Researcher: This site on bacterial 5-formyltetrahydrofolate cyclo-ligase mixes acidic side chains, small polar groups and exposed hydrophobic patches. How does one small binder satisfy them all?

The target sequence: MTKAEIRKLYKEKRAQLSPYALSKISAQVQALVLNSISFSSKYVSIFLPIEQQKEISTYGLLEDIMLKGGHPVLSKANFSDHSLSLYLYEHPSQLEVSSFGIPEPKYGRTILASKLDYVIVPLLALSSEGQRVGYGKGFYDRLLKQCKPDCIFIGIHLFDEFVEITDLKKDDIPLHLCFTPSGMYDFRK

The starting 87-residue minibinder: MPDELTPEERAFWQRFYDSLDPAERDQVRHPFQAGLNDPELRARVIRKAREFQGEILEGLDDDELAERLIQRMHLLIAWRIREARRR

The two are predicted to dock like this:
Amino acid sequence: MTKAEIRKLYKEKRAQLSPYALSKISAQVQALVLNSISFSSKYVSIFLPIEQQKEISTYGLLEDIMLKGGHPVLSKANFSDHSLSLYLYEHPSQLEVSSFGIPEPKYGRTILASKLDYVIVPLLALSSEGQRVGYGKGFYDRLLKQCKPDCIFIGIHLFDEFVEITDLKKDDIPLHLCFTPSGMYDFRK
Amino acid sequence: MPDELTPEERAFWQRFYDSLDPAERDQVRHPFQAGLNDPELRARVIRKAREFQGEILEGLDDDELAERLIQRMHLLIAWRIREARRR
């Protein structure tokens, strides 16, 4: 399937999830991440879920990384150039929902992408080789290019299934790891 | 010292949180006041709060109870973060 066909399919699949099922799956996947990776003293980019798109929840992950001595980093989209500005998360009061329904930091200390140890990457679909289908604007491919060489790219996915992507671009950046309701996939080998 | 929970209140609200299932816990950890916007999840959490003990049911309708629950969960979470950051 092309990326466009996959986006349509998975937006439809998400739309059929009840809010309870979405929250249950979100809690399962967040727990798998926290049980598999120690984030203590690490800088971790974490996206905030867009409710209208039924994205997997990250609020438990955000809180628990802080509680365990990690340094969550939030992103704010700049739609003019498809870049992400990065802000250290220190307190819940930094968060707001934009007029477009997008949760984002309203203030905070800026962080360079080169300081990140992990990036939690949003996705609609996942290939068996660790390629992802996102929303098609390149925000995360742009961010991932700026990361240090040993930064680990982690997907969190609502469905335990793979797609075959027929229109991959040379500059598409694969994930290292992805967590689904069934467990962790490691694409580094 | 605005709006802090006493040690006894923290223990009480931690026990309530622990009585929730994983999906309900995910919803009450929302940093915005909108954590119980879904009617089904809201009804489940409210039912559990009313079963838990009468103290949090005292004179509150469902909307007032939901607002109280979210406020108390946020205070608990904020306190836990502050304590973790002091170490």

Modeller: It has to cover greasy surface while finding partners for the polar groups it buries. Every structure and outcome here is computed, with no assay behind it. Each variant is compared with the reference, the best design so far, and its changes are kept only if it does better.

Researcher: I'm worried D26F might wreck binding. Should I be?

Modeller: Yes, binding is predicted to worsen sharply. In binder helix 2, D26 hydrogen-bonds to target Q30 and S57 and rests against S23. With phenylalanine, no reliable complex emerges, plausibly because the ring cannot supply those bonds.

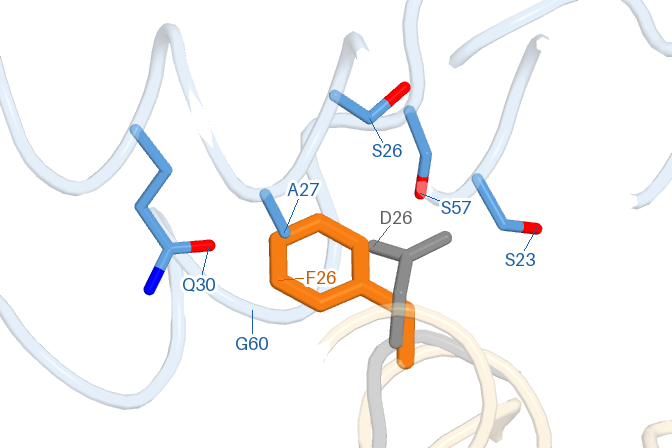
D26F near target S23, Q30 and S57, with the old side chain gray, the new one orange and target residues blue. Dashes in these pictures mark polar contacts in a single prediction; the discussion ignores those that don't recur across predictions.

Researcher: Does D21W+R85S compromise binding?

Modeller: Yes, severely, in the prediction. The binder's loop residue D21 hydrogen-bonds to target Y20, and R85 in helix 4 to the backbone of target G70. The variant has no dependable placement, and neither change can be singled out.

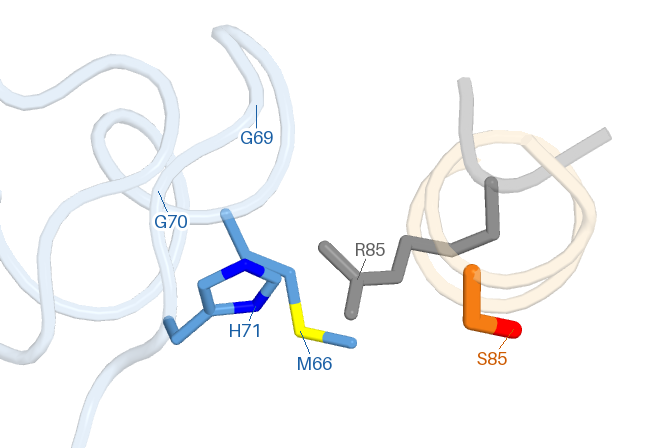
R85S beside target M66, G70 and H71.

Researcher: Were the binder to carry D26A+R29Y, how would it fare?

Modeller: Likely far worse than the reference. Helix 2 gives up both D26's hydrogen-bonding group and the positive charge pairing R29 with target E63 and D64. Either loss could explain why the binder's position becomes uncertain.

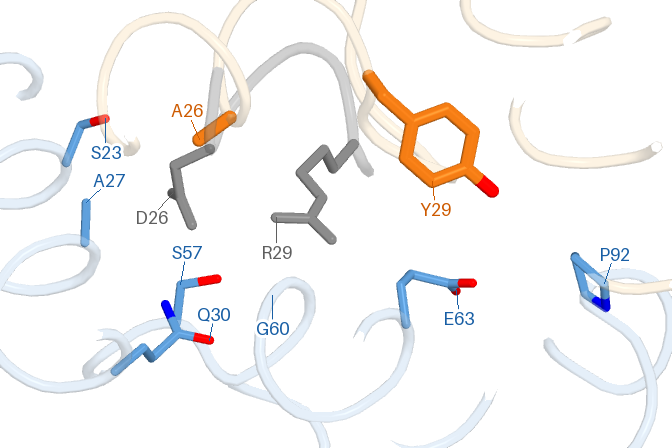
D26A+R29Y near target Q30, S57, G60 and E63.

Researcher: Is R85A likely to harm binding?

Modeller: No, it is predicted to be neutral, so R85 stays. Alanine loses the bond to target G70 and only grazes M66 and E90, while binder R80 gains a salt bridge to target E63. The lost bond may be dispensable or compensated.

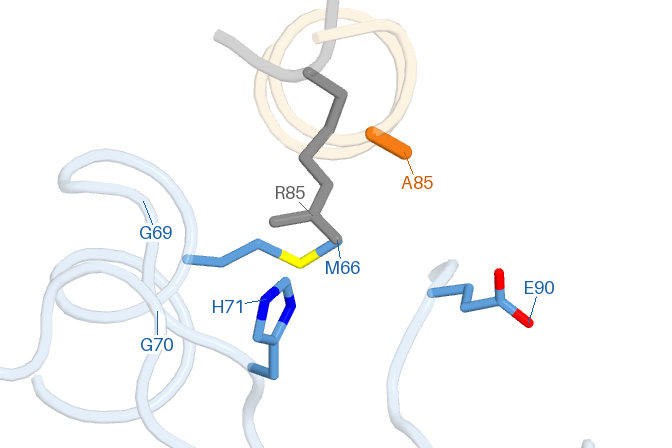
R85A near target M66, G70 and E90.

Researcher: Quick check on D21M: gain, loss or wash?

Modeller: A predicted loss. Aspartate both bonds to and lies against target Y20, whereas methionine finds no lasting contact. Binder L41 also leaves target P19, suggesting that D21 helps seat this edge of the interface.

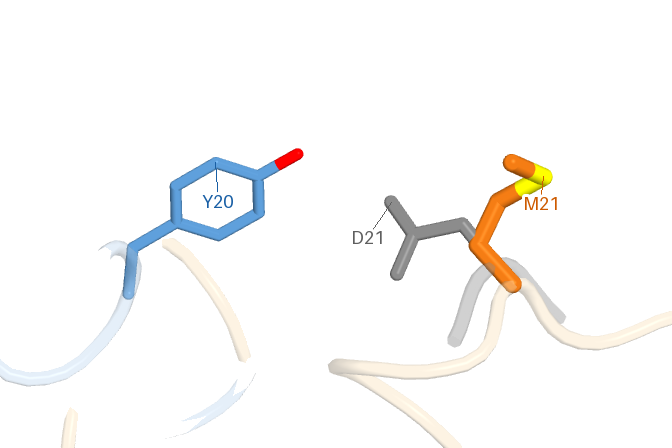
D21M beside target Y20.

Researcher: Should I worry about D26S+I81R?

Modeller: Yes, predicted binding is much worse, with no trustworthy arrangement. Serine may be too short to reach D26's partners, and arginine puts a charge where I81, in helix 4, meets the target's hydrophobic M66. Their effects cannot be separated.

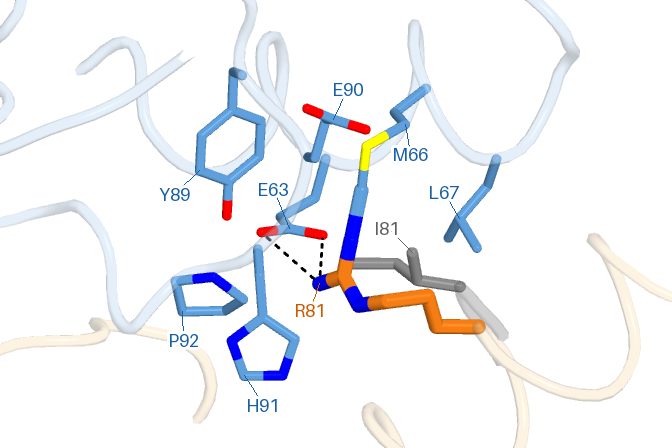
I81R near target E63, M66 and L67.

Researcher: Does R29K+R80L compromise binding relative to the reference?

Modeller: Yes, it is expected to. K29 touches target E63 but makes neither of arginine's salt bridges, and L80 only brushes target L67, where R80 rests. Binder D21 loses its bond to target Y20, though binder H74 gains target P92. Charge alone may not replace arginine's broad, forked tip, but L80 could also be responsible.

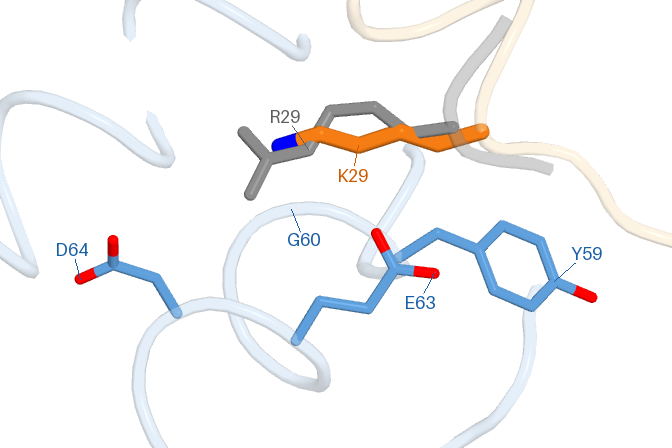
R29K near target G60, E63 and D64.

Researcher: How would the binder fare with A23E?

Modeller: Far worse, by prediction, with no convincing complex. In helix 2, A23 nestles among target Y20, S23 and K24. Glutamate probably needs more room than that, despite the nearby lysine.

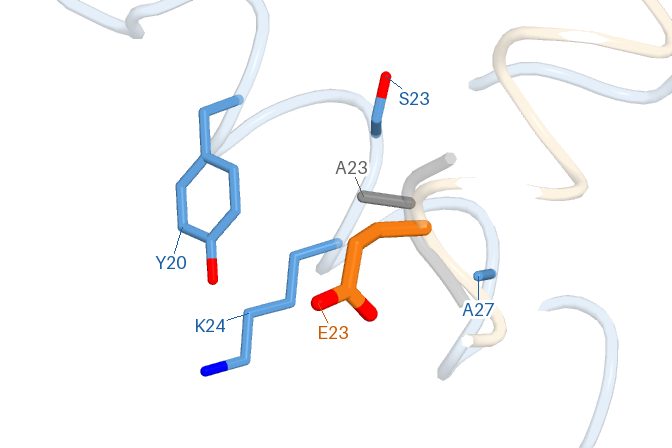
A23E among target Y20, S23 and K24.

Researcher: Is A78T likely to be harmful?

Modeller: No, it is predicted to help, and becomes the reference. A78 in helix 4 has no stable partner, while threonine just reaches target H91. Binder H74 gains contact with target P92, and binder R80 leaves target L67. These small shifts don't clearly explain the gain.

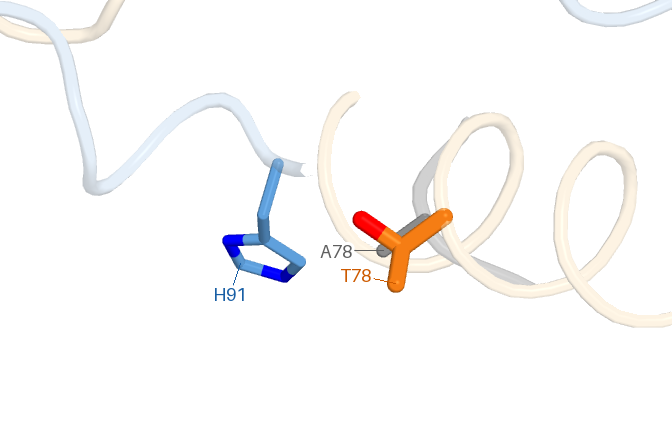
A78T beside target H91.

Researcher: G35L: gain, loss or wash?

Modeller: A computed loss. Neither residue at this binder loop position keeps contact with the target, although binder I81 comes off target L67. The loop may need glycine's flexibility, but the contacts leave the cause open.

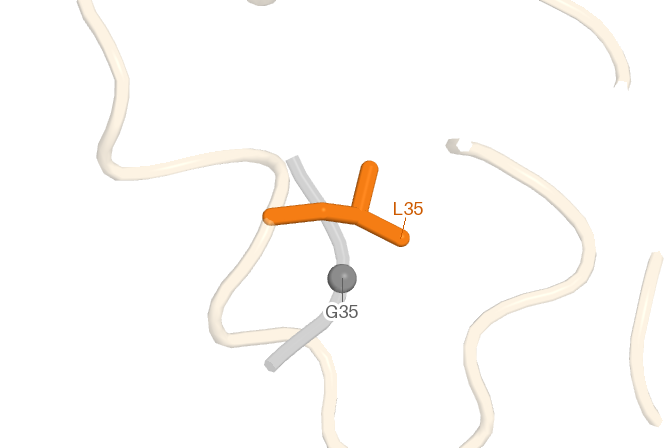
G35L, with the old binder laid onto the new pose and no target residue close enough to draw.

Researcher: I'm worried T78W+R82E might damage binding. Should I be?

Modeller: No, it is predicted to enhance binding, and both changes enter the reference. Where threonine skims target H91, tryptophan spreads across M66, Y89, E90, H91 and P92. Binder I81 gains contact with target E63, and binder R85 bonds to target E90's backbone. The broad ring plausibly suits this patch. Position 82, also in helix 4, has no steady partner before or after, but its charge reversal could contribute.

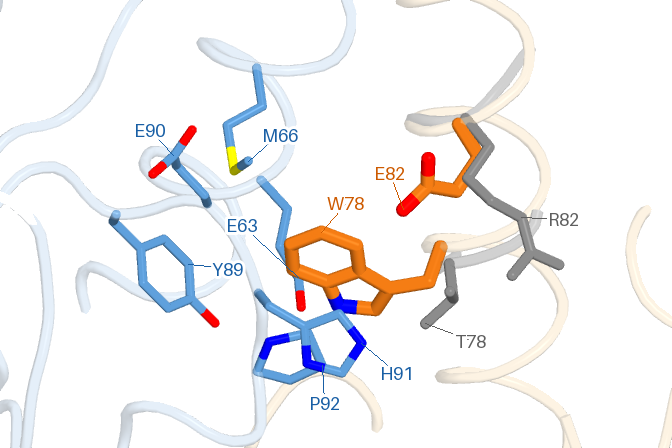
T78W+R82E near target M66, Y89, E90, H91 and P92.

Researcher: Does D26E+I81L compromise binding?

Modeller: Yes, heavily, as modelled. E26 keeps the bonds to target Q30 and S57 but trades S23 for the G60 backbone. L81 keeps target M66 and L67 but swaps E63 for P92. Binder H30 loses its bond to target S57, and binder W78 leaves target M66 and Y89, so two regions are disturbed.

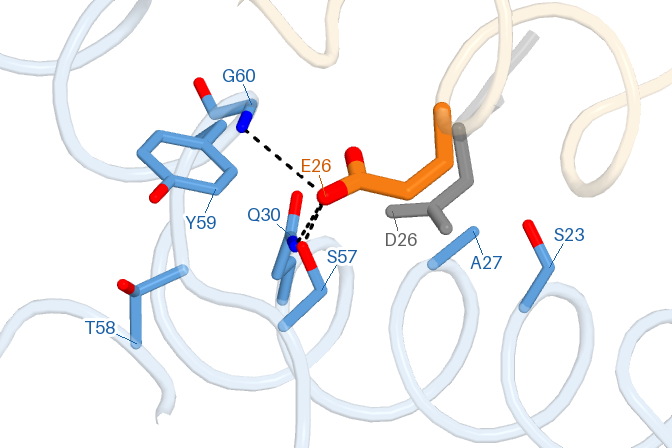
D26E near target S23, Q30, S57 and G60.

Researcher: Were the binder to carry I81L alone, how would it fare?

Modeller: Likely worse than the reference. Leucine again shifts from target E63 toward P92, and binder W78 loses target M66, Y89 and E90. Isoleucine's branching seems to let the neighbouring tryptophan settle, which hydrophobicity alone doesn't ensure.

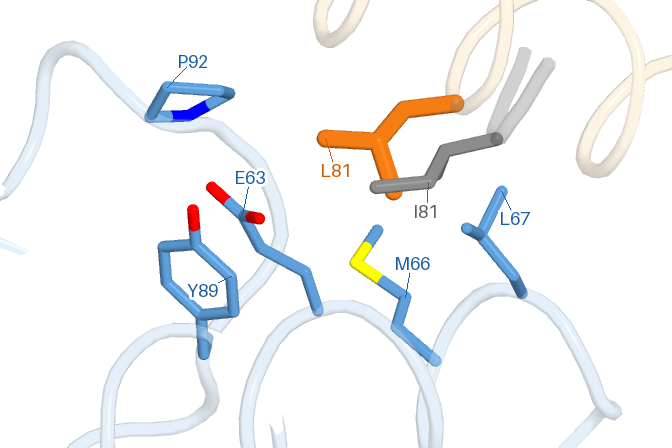
I81L near target E63, M66, L67 and P92.

Researcher: Is D26E+D38E likely to harm binding?

Modeller: No, the prediction is neutral, so neither is kept. E26 retains target Q30 and S57 and adds backbone bonds to Y59 and G60, perhaps offsetting its loss of S23 and binder H30's lost bond to target S57. In the binder loop, E38 rests on target P19 as aspartate does.

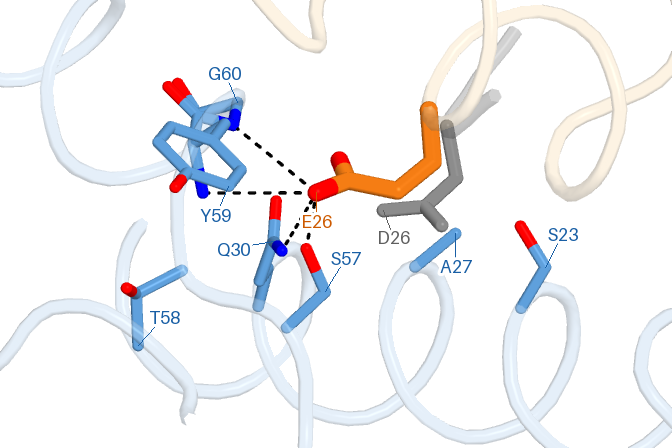
D26E near target Q30, S57, Y59 and G60.

Researcher: Quick check on H30F+A34P: gain, loss or wash?

Modeller: A large predicted loss. In the binder loop, F30 lies against target Y59 and L62 but cannot make histidine's hydrogen bonds to E51 and S57. P34 scarcely reaches target E51, which alanine contacts. Binder D21 and D26 also lose their bonds to target Y20 and S23, respectively. Lost polarity, a stiffer loop or both may be responsible.

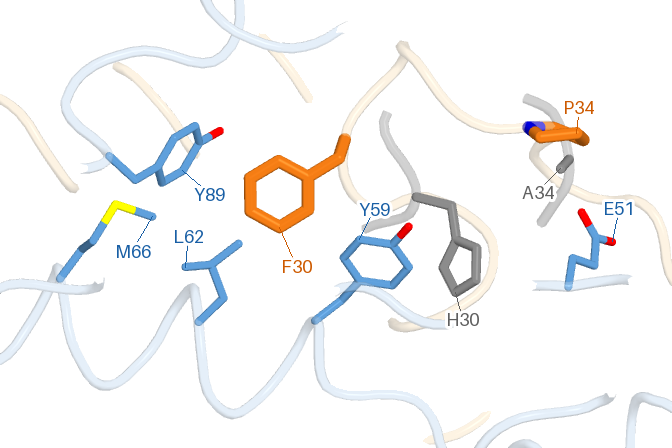
H30F+A34P near target E51, Y59 and L62, with the old binder laid onto the new pose.

Researcher: Should D26E+F32K worry me?

Modeller: No, predicted binding is about unchanged, and the reference stands. E26 again bonds to target Q30, S57 and the Y59 and G60 backbone. K32 gives up the loop phenylalanine's contact with target V97, suggesting that contact is minor, unless E26 compensates.

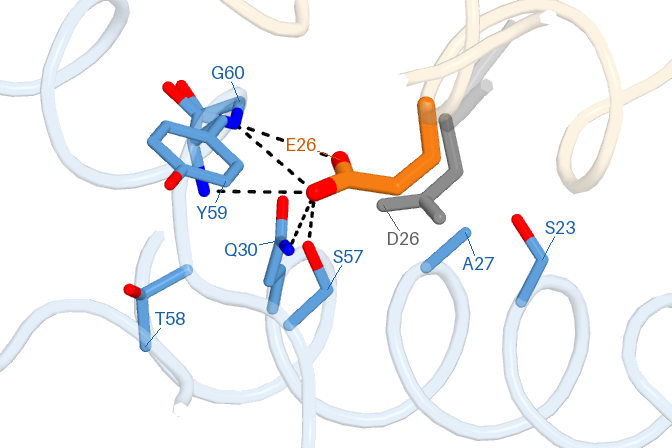
D26E beside target Q30, S57, Y59 and G60.

Researcher: Does F32I+W78S compromise binding?

Modeller: Yes, the computed drop is large. I32 keeps target V97 and adds L95, but S78 only skims H91 and P92 in the target patch that tryptophan covers. Binder H30 also loses its bonds to target E51 and S57. Removing tryptophan is the likelier cause, though it isn't isolated.

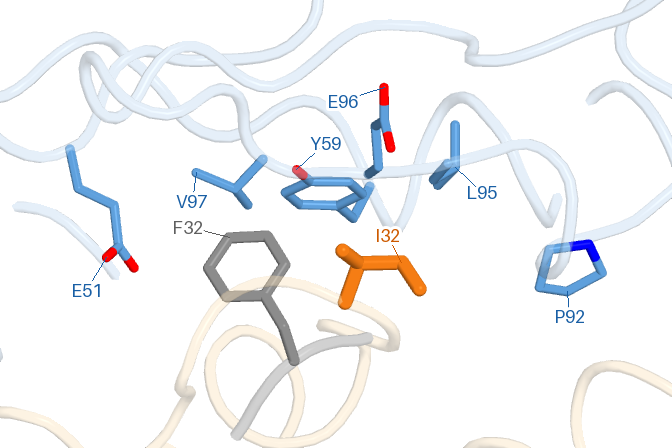
F32I near target L95, E96 and V97.

Researcher: How would the binder fare with R29Q+R44Q?

Modeller: Likely far worse than the reference. Q29 makes a hydrogen bond to target E63 in place of salt bridges to E63 and D64. Q44, in helix 3, hardly reaches target Y20, where arginine rests. Binder D26 and H30 lose bonds too, and a new salt bridge from binder R80 to target E63 appears insufficient to compensate. Either arginine could matter.

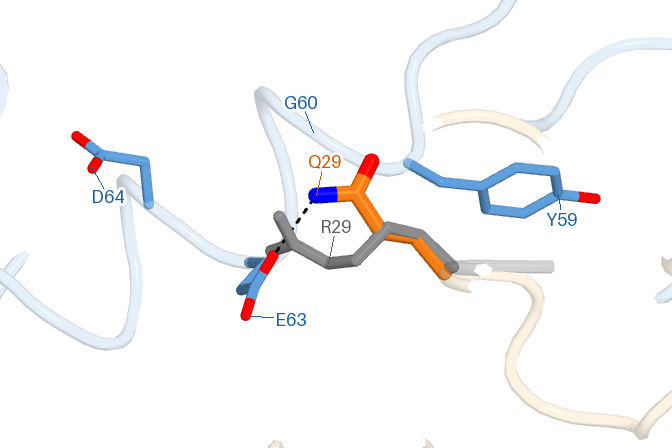
R29Q near target G60, E63 and D64.

Researcher: Which design comes out best?

Modeller: The one carrying A78W+R82E, reached by way of A78T. It is predicted to bind far better than the start, with a confidently modelled interface.

Its sequence: MPDELTPEERAFWQRFYDSLDPAERDQVRHPFQAGLNDPELRARVIRKAREFQGEILEGLDDDELAERLIQRMHLLIWWRIEEARRR

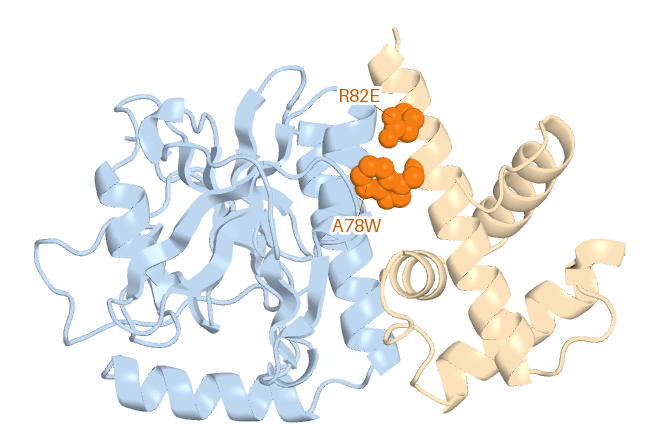
The final complex, with the target pale blue, the binder pale orange and the changed side chains, W78 and E82, as orange spheres.

Researcher: So what does this target want from a binder?

Modeller: The predictions favor a polar centre with closely fitted packing on either side. In the centre, they favor a carboxylate at binder position 26 for target Q30 and S57, histidine at 30 for target E51 and S57, and arginine at 29 for target E63 and D64. The evidence for those last two comes from paired changes. Glutamate at 26 is tolerated in some pairings, but appears to add to the cost of I81L.

On one side, they favor the binder's small A23 and hydrogen-bonding D21 against target Y20. On the other, they favor a broad aromatic at 78, introduced together with E82, over target M66 and Y89 through P92, with isoleucine beside it at 81. Binder positions 32 and 85 look more forgiving.

They disfavor crowding position 23, replacing G35 with leucine, and trading the central hydrogen bonds and salt bridges for hydrophobic bulk. Even a swap as mild as isoleucine to leucine can be costly when it unseats a neighbour.